# A minibinder at the surface of a cofactor biosynthesis domain

The starting design was a 76-residue minibinder that the model could not place on its target with any confidence. That target was a dinitrogenase iron-molybdenum cofactor biosynthesis domain-containing protein from unclassified Bacteroidota, possibly just one domain of it.

Target sequence: MSIIGITTTLNNIEKGYVDLSFGRCEYFLILNTEKTSFEFYENIYKKNKDNAGIDSIEFLKQKGVDMIITGNIGSKVMECIDRYKIRLIIAKENNLKLDNIIKKLKLN

Starting binder: EEIEIITLEELAKISNFSKEELEFILDLFADYPDPNLDDVEVNLLKKIGNTVYYYMRIKKKPDKYVYVYFYTKVNQ

A model of the two together, with the target as the first chain:
Amino acid sequence: MSIIGITTTLNNIEKGYVDLSFGRCEYFLILNTEKTSFEFYENIYKKNKDNAGIDSIEFLKQKGVDMIITGNIGSKVMECIDRYKIRLIIAKENNLKLDNIIKKLKLN
Amino acid sequence: EEIEIITLEELAKISNFSKEELEFILDLFADYPDPNLDDVEVNLLKKIGNTVYYYMRIKKKPDKYVYVYFYTKVNQ
């Protein structure tokens, strides 16, 4: 695992959760497991009338993301994910806290 | 739906994930303190084209389960 993209509800490790809406999430959390680092990015595409998911996946690909943790993904985004060889983890529960994720990755 | 009990090593052979990645995923979603995550129930959810959807069901307590969903591509 090198670079993981997570859709999040807040740009705050202690208070944020995984956001189950891929293209309409509030933030992206990008984890670099090799460097033991993370960075939040505002999802500037969430208000796009069209293609929010496509723009989001292109952003994550450009950041070098090779695994995504999120909830809902449309068919067009799935095609991109498959083409880019990005691995996908789909969460079905709203209670995945970011601080638990960071602790398990030993990034603190 | 078919229920299949397999090891993480067997799941790694049929997926795009290594055993280590599957262990990380299980630990992440299940909040699982046991370092031996060898007993995983994997259920085939559906196949659409060459994409196969699965979920893992992890027993936390007698009446409490955690579900983790994933998919993989099957080469033809």

All structures and binding effects here were computed, and only experiments could confirm them. Each trial changed the template, meaning the best design so far, and replaced it only if the prediction improved.

## The approach to helix 2 and the third strand

Trial 1 made F17→R + I25→H, in a binder loop and in helix 2, where neither residue had a reliable contact. The design was predicted to bind more weakly and still had no clear position. Both substitutions made a hydrophobic side chain more polar, which may have removed useful docking surface.

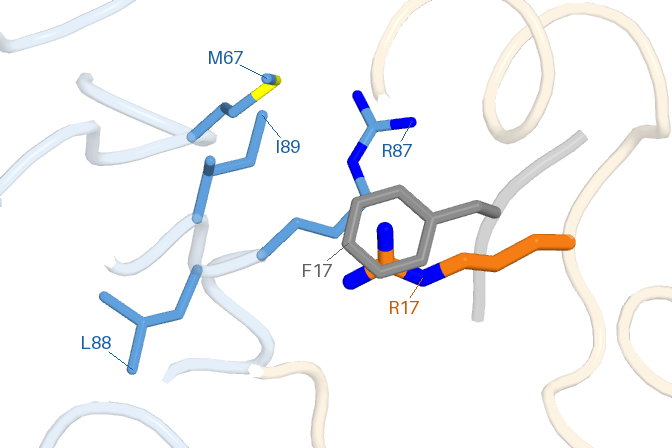
F17→R near target M67, R87, L88 and I89, with the old side chain gray, the new one orange and target residues blue. The close-ups each come from a single predicted structure, whose polar contacts are dashed; a bond that most other predictions lack is treated as absent in the text.

Trial 2 brought T72→S + K73→P to strand 3, again with no dependable contacts beforehand. Computed binding went up, and this became the template. A pose emerged, with S72 grazing target R87 and P73 resting against target K85. Removing a lysine may have eased repulsion from those positive residues, though the two substitutions were never separated.

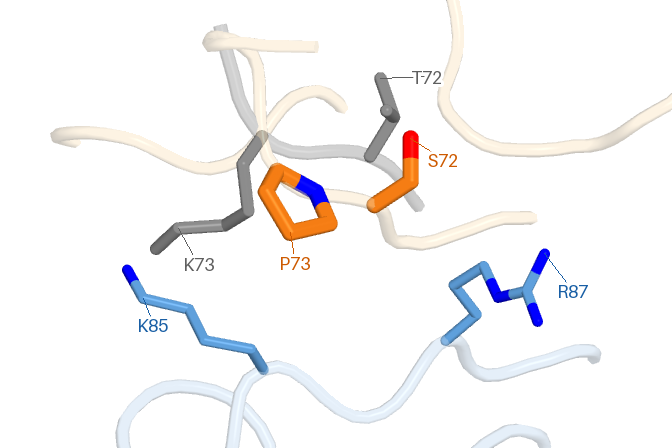
T72→S + K73→P beside target K85 and R87, with the old binder laid onto the new pose.

In trial 3, Y67→F removed the hydroxyl from a strand 3 residue that just reached target K92. Predicted binding was essentially unchanged, so the template stayed. F67 formed a backbone hydrogen bond with target I90 and packed against I90 and K92. However, binder F70 and P73 lost their packing, so gains and losses perhaps cancelled.

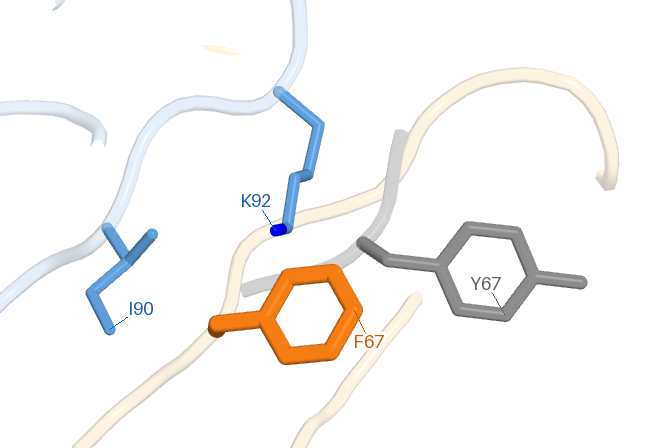
Y67→F beside target I90 and K92, with the old binder laid onto the new pose.

## The far end of helix 2

Trial 4 was D27→P, at a helix 2 aspartate that lay against target K104 and formed a salt bridge with it. The variant was predicted to bind more tightly and was carried forward. Proline packed against target N100 and K104, while binder F24 reached target T33 and binder L28 reached target V18 and L98. The rigid ring probably shaped the helix so that its hydrophobic neighbours sat better, outweighing the lost charge pair.

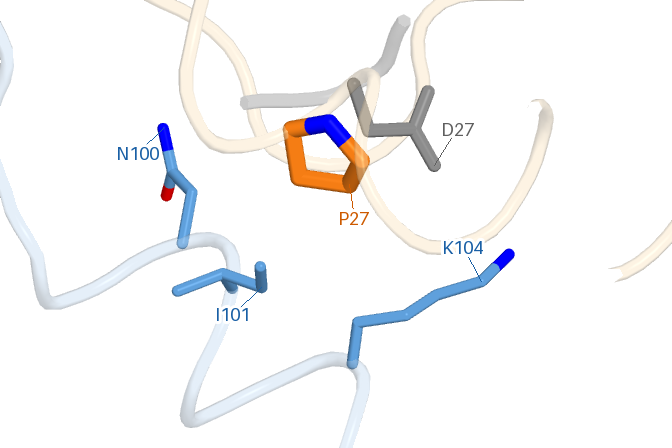
D27→P with target N100, I101 and K104.

Trial 5 combined F29→V + I48→T. F29, in helix 2, packed against target I89 and L96, whereas the loop residue I48 had no lasting contact. By the model, the result was more likely to bind, and it became the template. V29 only brushed the same partners and T48 stayed clear, but binder L28 gained target I6, and binder D31 gained target L96 and a hydrogen bond to N100. A smaller side chain at 29 may have let the helix settle, although T48 could have contributed.

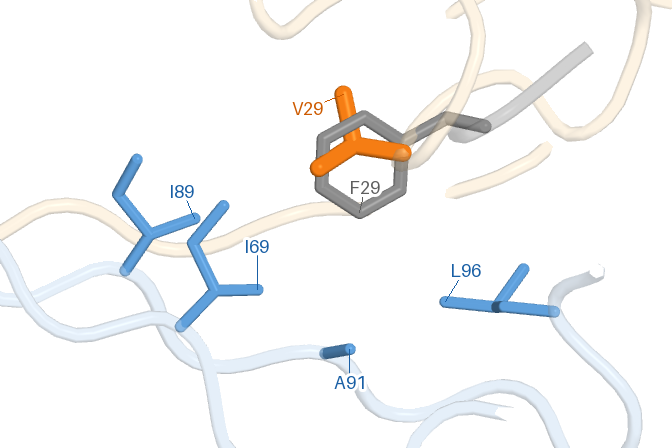
F29→V among target I69, I89, A91 and L96.

## The strand pairing and the helix face

Trial 6 changed strand 3 with Y65→H + Y69→V. Y65 skimmed target E93, while Y69 paired its backbone with target I90 and lay against K92. Computed binding went down. H65 still skimmed E93, but V69 lost the backbone bond and only grazed target L88 and I89. Looser pairing between the strands was a plausible cause, with the histidine's share unknown.

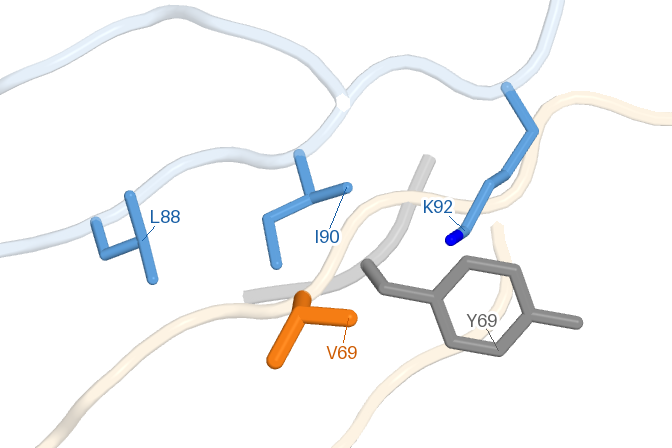
Y69→V near target L88, I90 and K92.

In trial 7, F24→V + Y69→N replaced that same tyrosine and a helix 2 ring nestled among target I4, T33, I101 and K104. The model made this design far less likely to bind. The pose shifted, leaving V24 against only target K104 and L105, while N69 kept the backbone bond but lost K92. Valine was probably too short to fill the ring's place, though either substitution could have done the damage.

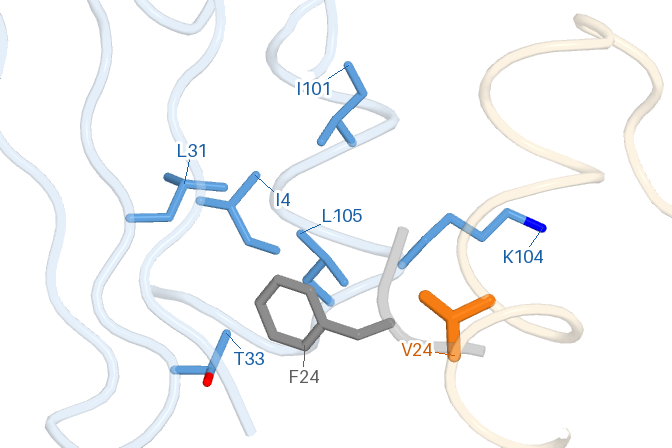
F24→V among target I4, L31, T33, I101, K104 and L105.

Trial 8, P27→D + F70→I, involved the proline against target N100 and K104 and a strand 3 ring against target I89. Predicted binding fell sharply. D27 kept only K104, I70 barely reached target L88, and binder F24 lost target T33 and I101. This fitted trial 4's suggestion that proline positioned the helix, but the lost ring may also have mattered.

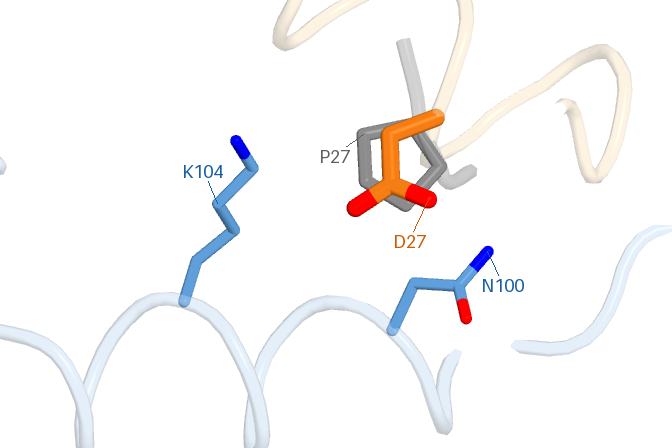
P27→D beside target N100 and K104.

Trial 9 made Y69→F alone, at the residue paired with target I90 and packed against K92. The design was predicted to bind much more weakly. Phenylalanine kept both interactions, and binder T51 even gained a hydrogen bond to target D82. The tyrosine hydroxyl therefore seemed to matter, for a reason the contacts did not reveal.

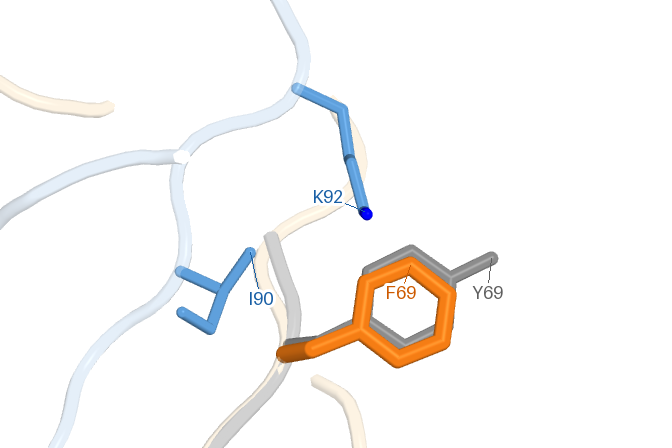
Y69→F beside target I90 and K92.

## The loop after helix 2 and the surrounding surface

Trial 10 paired D31→Y + V68→F. The loop residue D31 touched target L96 and hydrogen-bonded to N100 and the K97 backbone, while V68, in strand 3, lightly met target I89 and I90. Computed binding dropped steeply, and the model could no longer place the binder reliably. Either large ring might have crowded the interface, and tyrosine could hardly reproduce aspartate's short-reach hydrogen bonds.

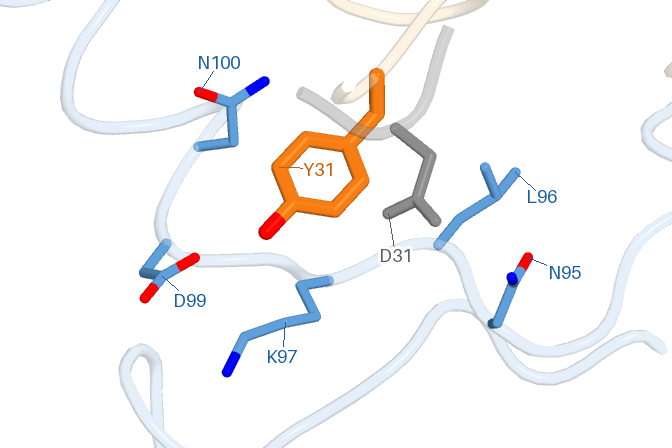
D31→Y near target N95, L96, K97, D99 and N100.

Trial 11 was L28→W + D34→M. L28 pointed from helix 2 into target I6, V18, I69, L96 and L98, and the loop residue D34 grazed target K103. By the model, binding became far less likely. W28 touched more of the target and hydrogen-bonded to its K97 backbone, while M34 made no stable contact. Yet binder F24 lost target I4 and T33, suggesting that tryptophan overfilled its site and displaced the helix, though the pair was not separated.

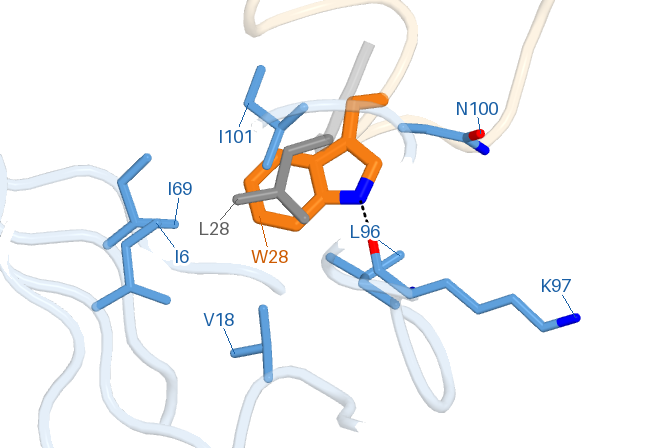
L28→W among target I6, V18, I69, L96, K97, N100 and I101.

In trial 12, Y65→R replaced the strand 3 tyrosine that just touched target E93. Much weaker binding was predicted. Arginine found no steady partner, and binder L28, Y71 and P73 lost packing against target I6, I90 and R87, respectively. The tyrosine may have supported the binder's own shape, since its slight target contact explained little.

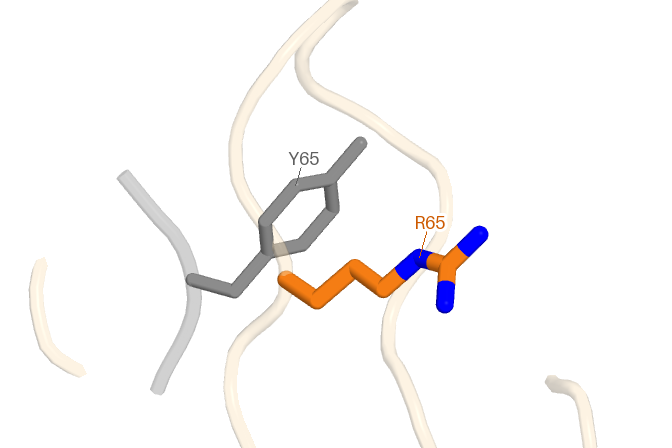
Y65→R, with no target residue close enough to be drawn.

Trial 13 made E21→Y in helix 2, where glutamate hydrogen-bonded to target S2, packed against M67 and formed a salt bridge with R87. Computed binding went down a long way. Y21 still touched those residues and kept the hydrogen bond, but the salt bridge was gone, and binder F17 lost target M67 and I89. The site apparently preferred a negative charge to a bulky neutral ring.

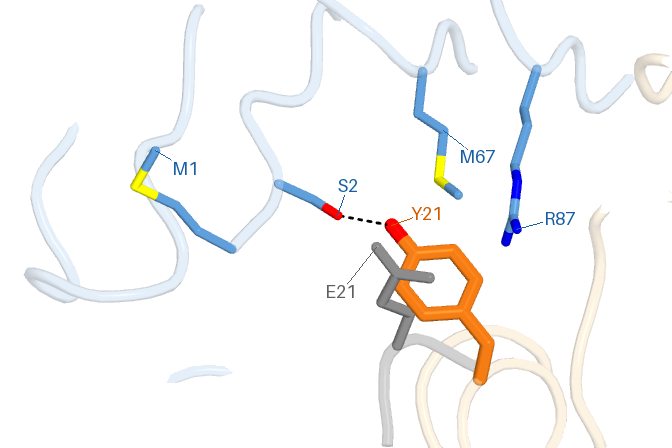
E21→Y near target M1, S2, M67 and R87.

Trial 14 introduced P27→Y + D31→Y, at the proline against target N100 and K104 and the aspartate bonded to target K97 and N100. This design was expected to bind much more weakly. Y27 met only K104, and Y31 lay against N100 without those hydrogen bonds. Binder F24, I25 and L28 each lost a contact, as though the rings had pushed the helix out of place.

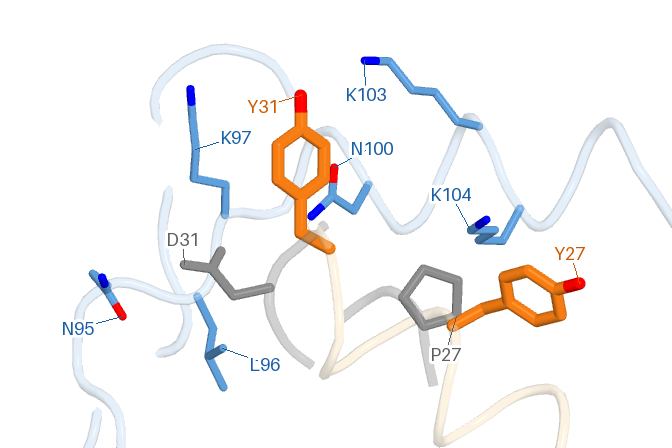
P27→Y + D31→Y near target N95, L96, K97, N100, K103 and K104.

## The rim of the interface and strand 3

Trial 15 reversed a charge with E20→K, at a helix 2 position lacking any steady target contact. The variant was predicted to bind more tightly and became the template. K20 had no steady partner either. Binder V29 gained target I89, while binder E21, L28 and D31 each lost some packing. The contacts did not explain the gain, which may have come from the binder's overall charge or helix stability.

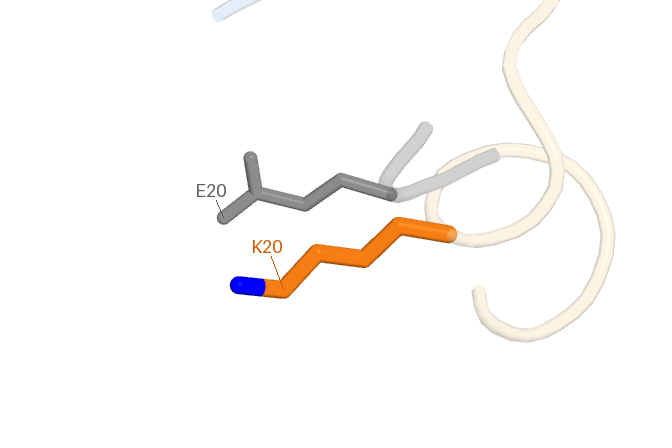
E20→K, with no target residue near enough to be drawn.

Trial 16 combined D31→N + F70→I. In this template, D31 only brushed target L96 and N100, and F70 still lay against target I89. The model rated the design far less likely to bind. N31 hydrogen-bonded to target N100 and the backbones of N95 and K97, but I70 and binder V29 both lost I89. The new bonds may not have repaid that hydrophobic packing, although the lost charge was another candidate.

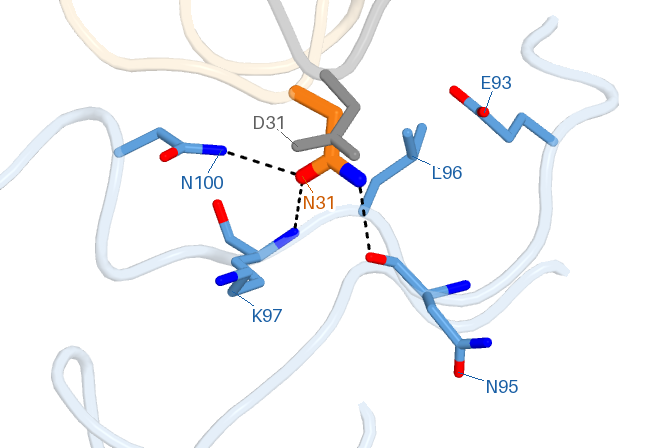
D31→N near target E93, N95, L96, K97 and N100.

In trial 17, Y71→A trimmed a strand 3 residue that packed against target M78, L88 and I90 and paired its backbone with L88. Computed binding fell heavily. Alanine kept the backbone bond but none of the packing. Strand pairing alone seemed insufficient without a large side chain covering that hydrophobic patch.

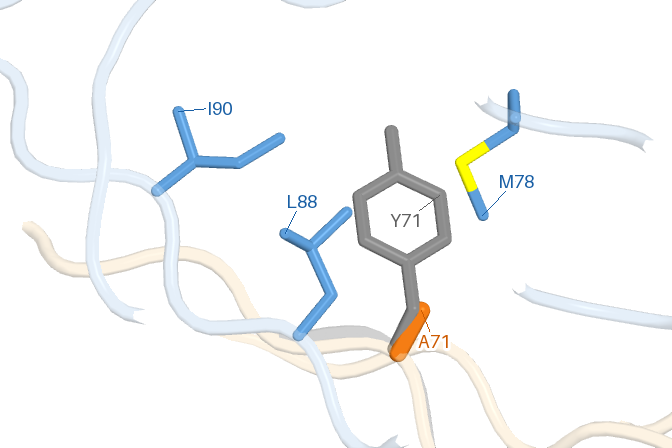
Y71→A beside target M78, L88 and I90.

Trial 18 made E23→Q + T51→M, in helix 2 and strand 2, where the old residues grazed target K104 and D82, respectively. The design was predicted to bind more weakly. The new residues kept those faint contacts, which left the result unexplained. Losing a negative charge near K104 was one possibility.

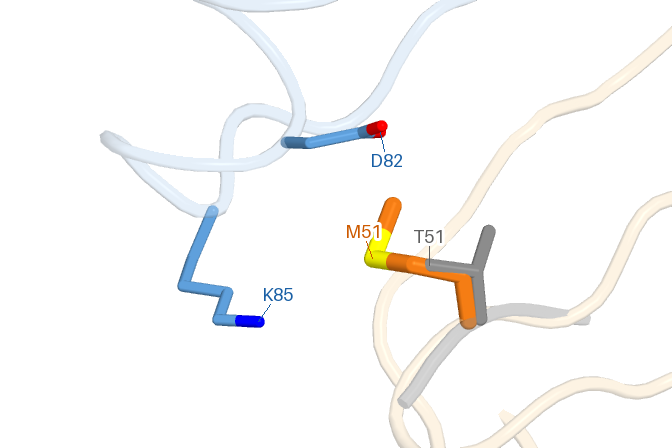
T51→M near target D82 and K85.

Trial 19 joined P27→D + D31→N. P27 packed against target N100 and K104, its backbone hydrogen-bonding to N100, and D31 lightly touched target L96 and N100. Computed binding went far down. D27 regained its salt bridge with K104, but N31 had no steady contact, and binder F24 and L28 lost hydrophobic partners. As in trial 4, the charge pair seemed a poor substitute for a well-seated helix, though N31 may have shared the blame.

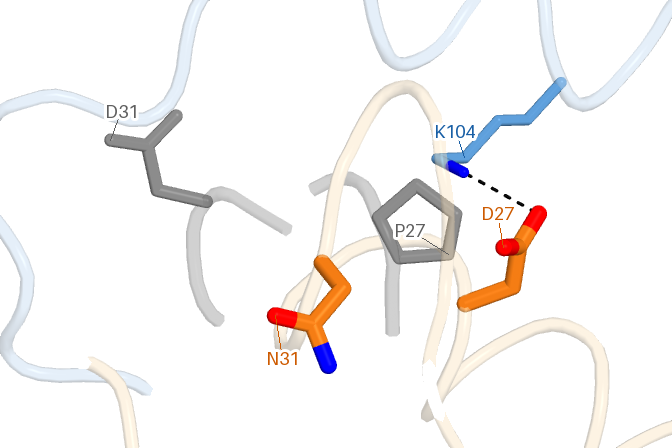
P27→D + D31→N beside target K104, with the old binder laid onto the new pose.

## The whole interface

The best design came from trial 15 and carried E20→K + D27→P + F29→V + I48→T + T72→S + K73→P. It was predicted to bind far more tightly than the start, and its modelled interface was confident.

Final binder: EEIEIITLEELAKISNFSKKELEFILPLVADYPDPNLDDVEVNLLKKTGNTVYYYMRIKKKPDKYVYVYFYSPVNQ

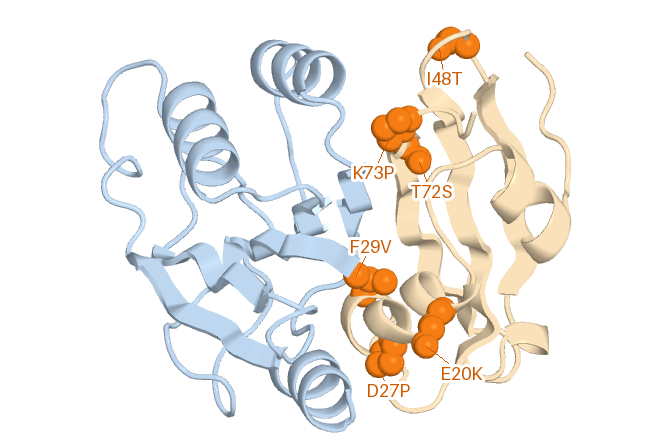
The final complex, with the target pale blue, the binder pale orange and side chains that differ from the start as orange spheres.

The predictions favored a binder that laid a hydrophobic helix face on this target. Binder F24 filled the space among target I4, T33, I101, K104 and L105, and binder L28 sat among target I6, V18, I69, L96 and I101. Binder I25 and V29 covered target I69 and I89, with binder F17 against target M67, R87 and I89. That face appeared to need an aromatic ring at 24, medium or small aliphatic residues at 28 and 29, and proline at 27. At its edges, the model preferred glutamate at 21, for target S2 and R87, and lysine over glutamate at 20. No design that replaced binder D31 improved.

The predictions also favored an aromatic strand paired with target L88 and I90. This meant tyrosine at 69, hydroxyl included, and a large ring at 71 over target M78, L88 and I90. Binder Y65, F70 and the S72 and P73 pair were worth keeping too, with firm single-substitution evidence for Y65 alone. The changes to avoid were shrinking those rings, removing the proline at 27, and adding bulk at 21, 28 or 31, although several of these were tested only in pairs. In the model, extra contacts at one residue were of little use when its neighbours lost theirs.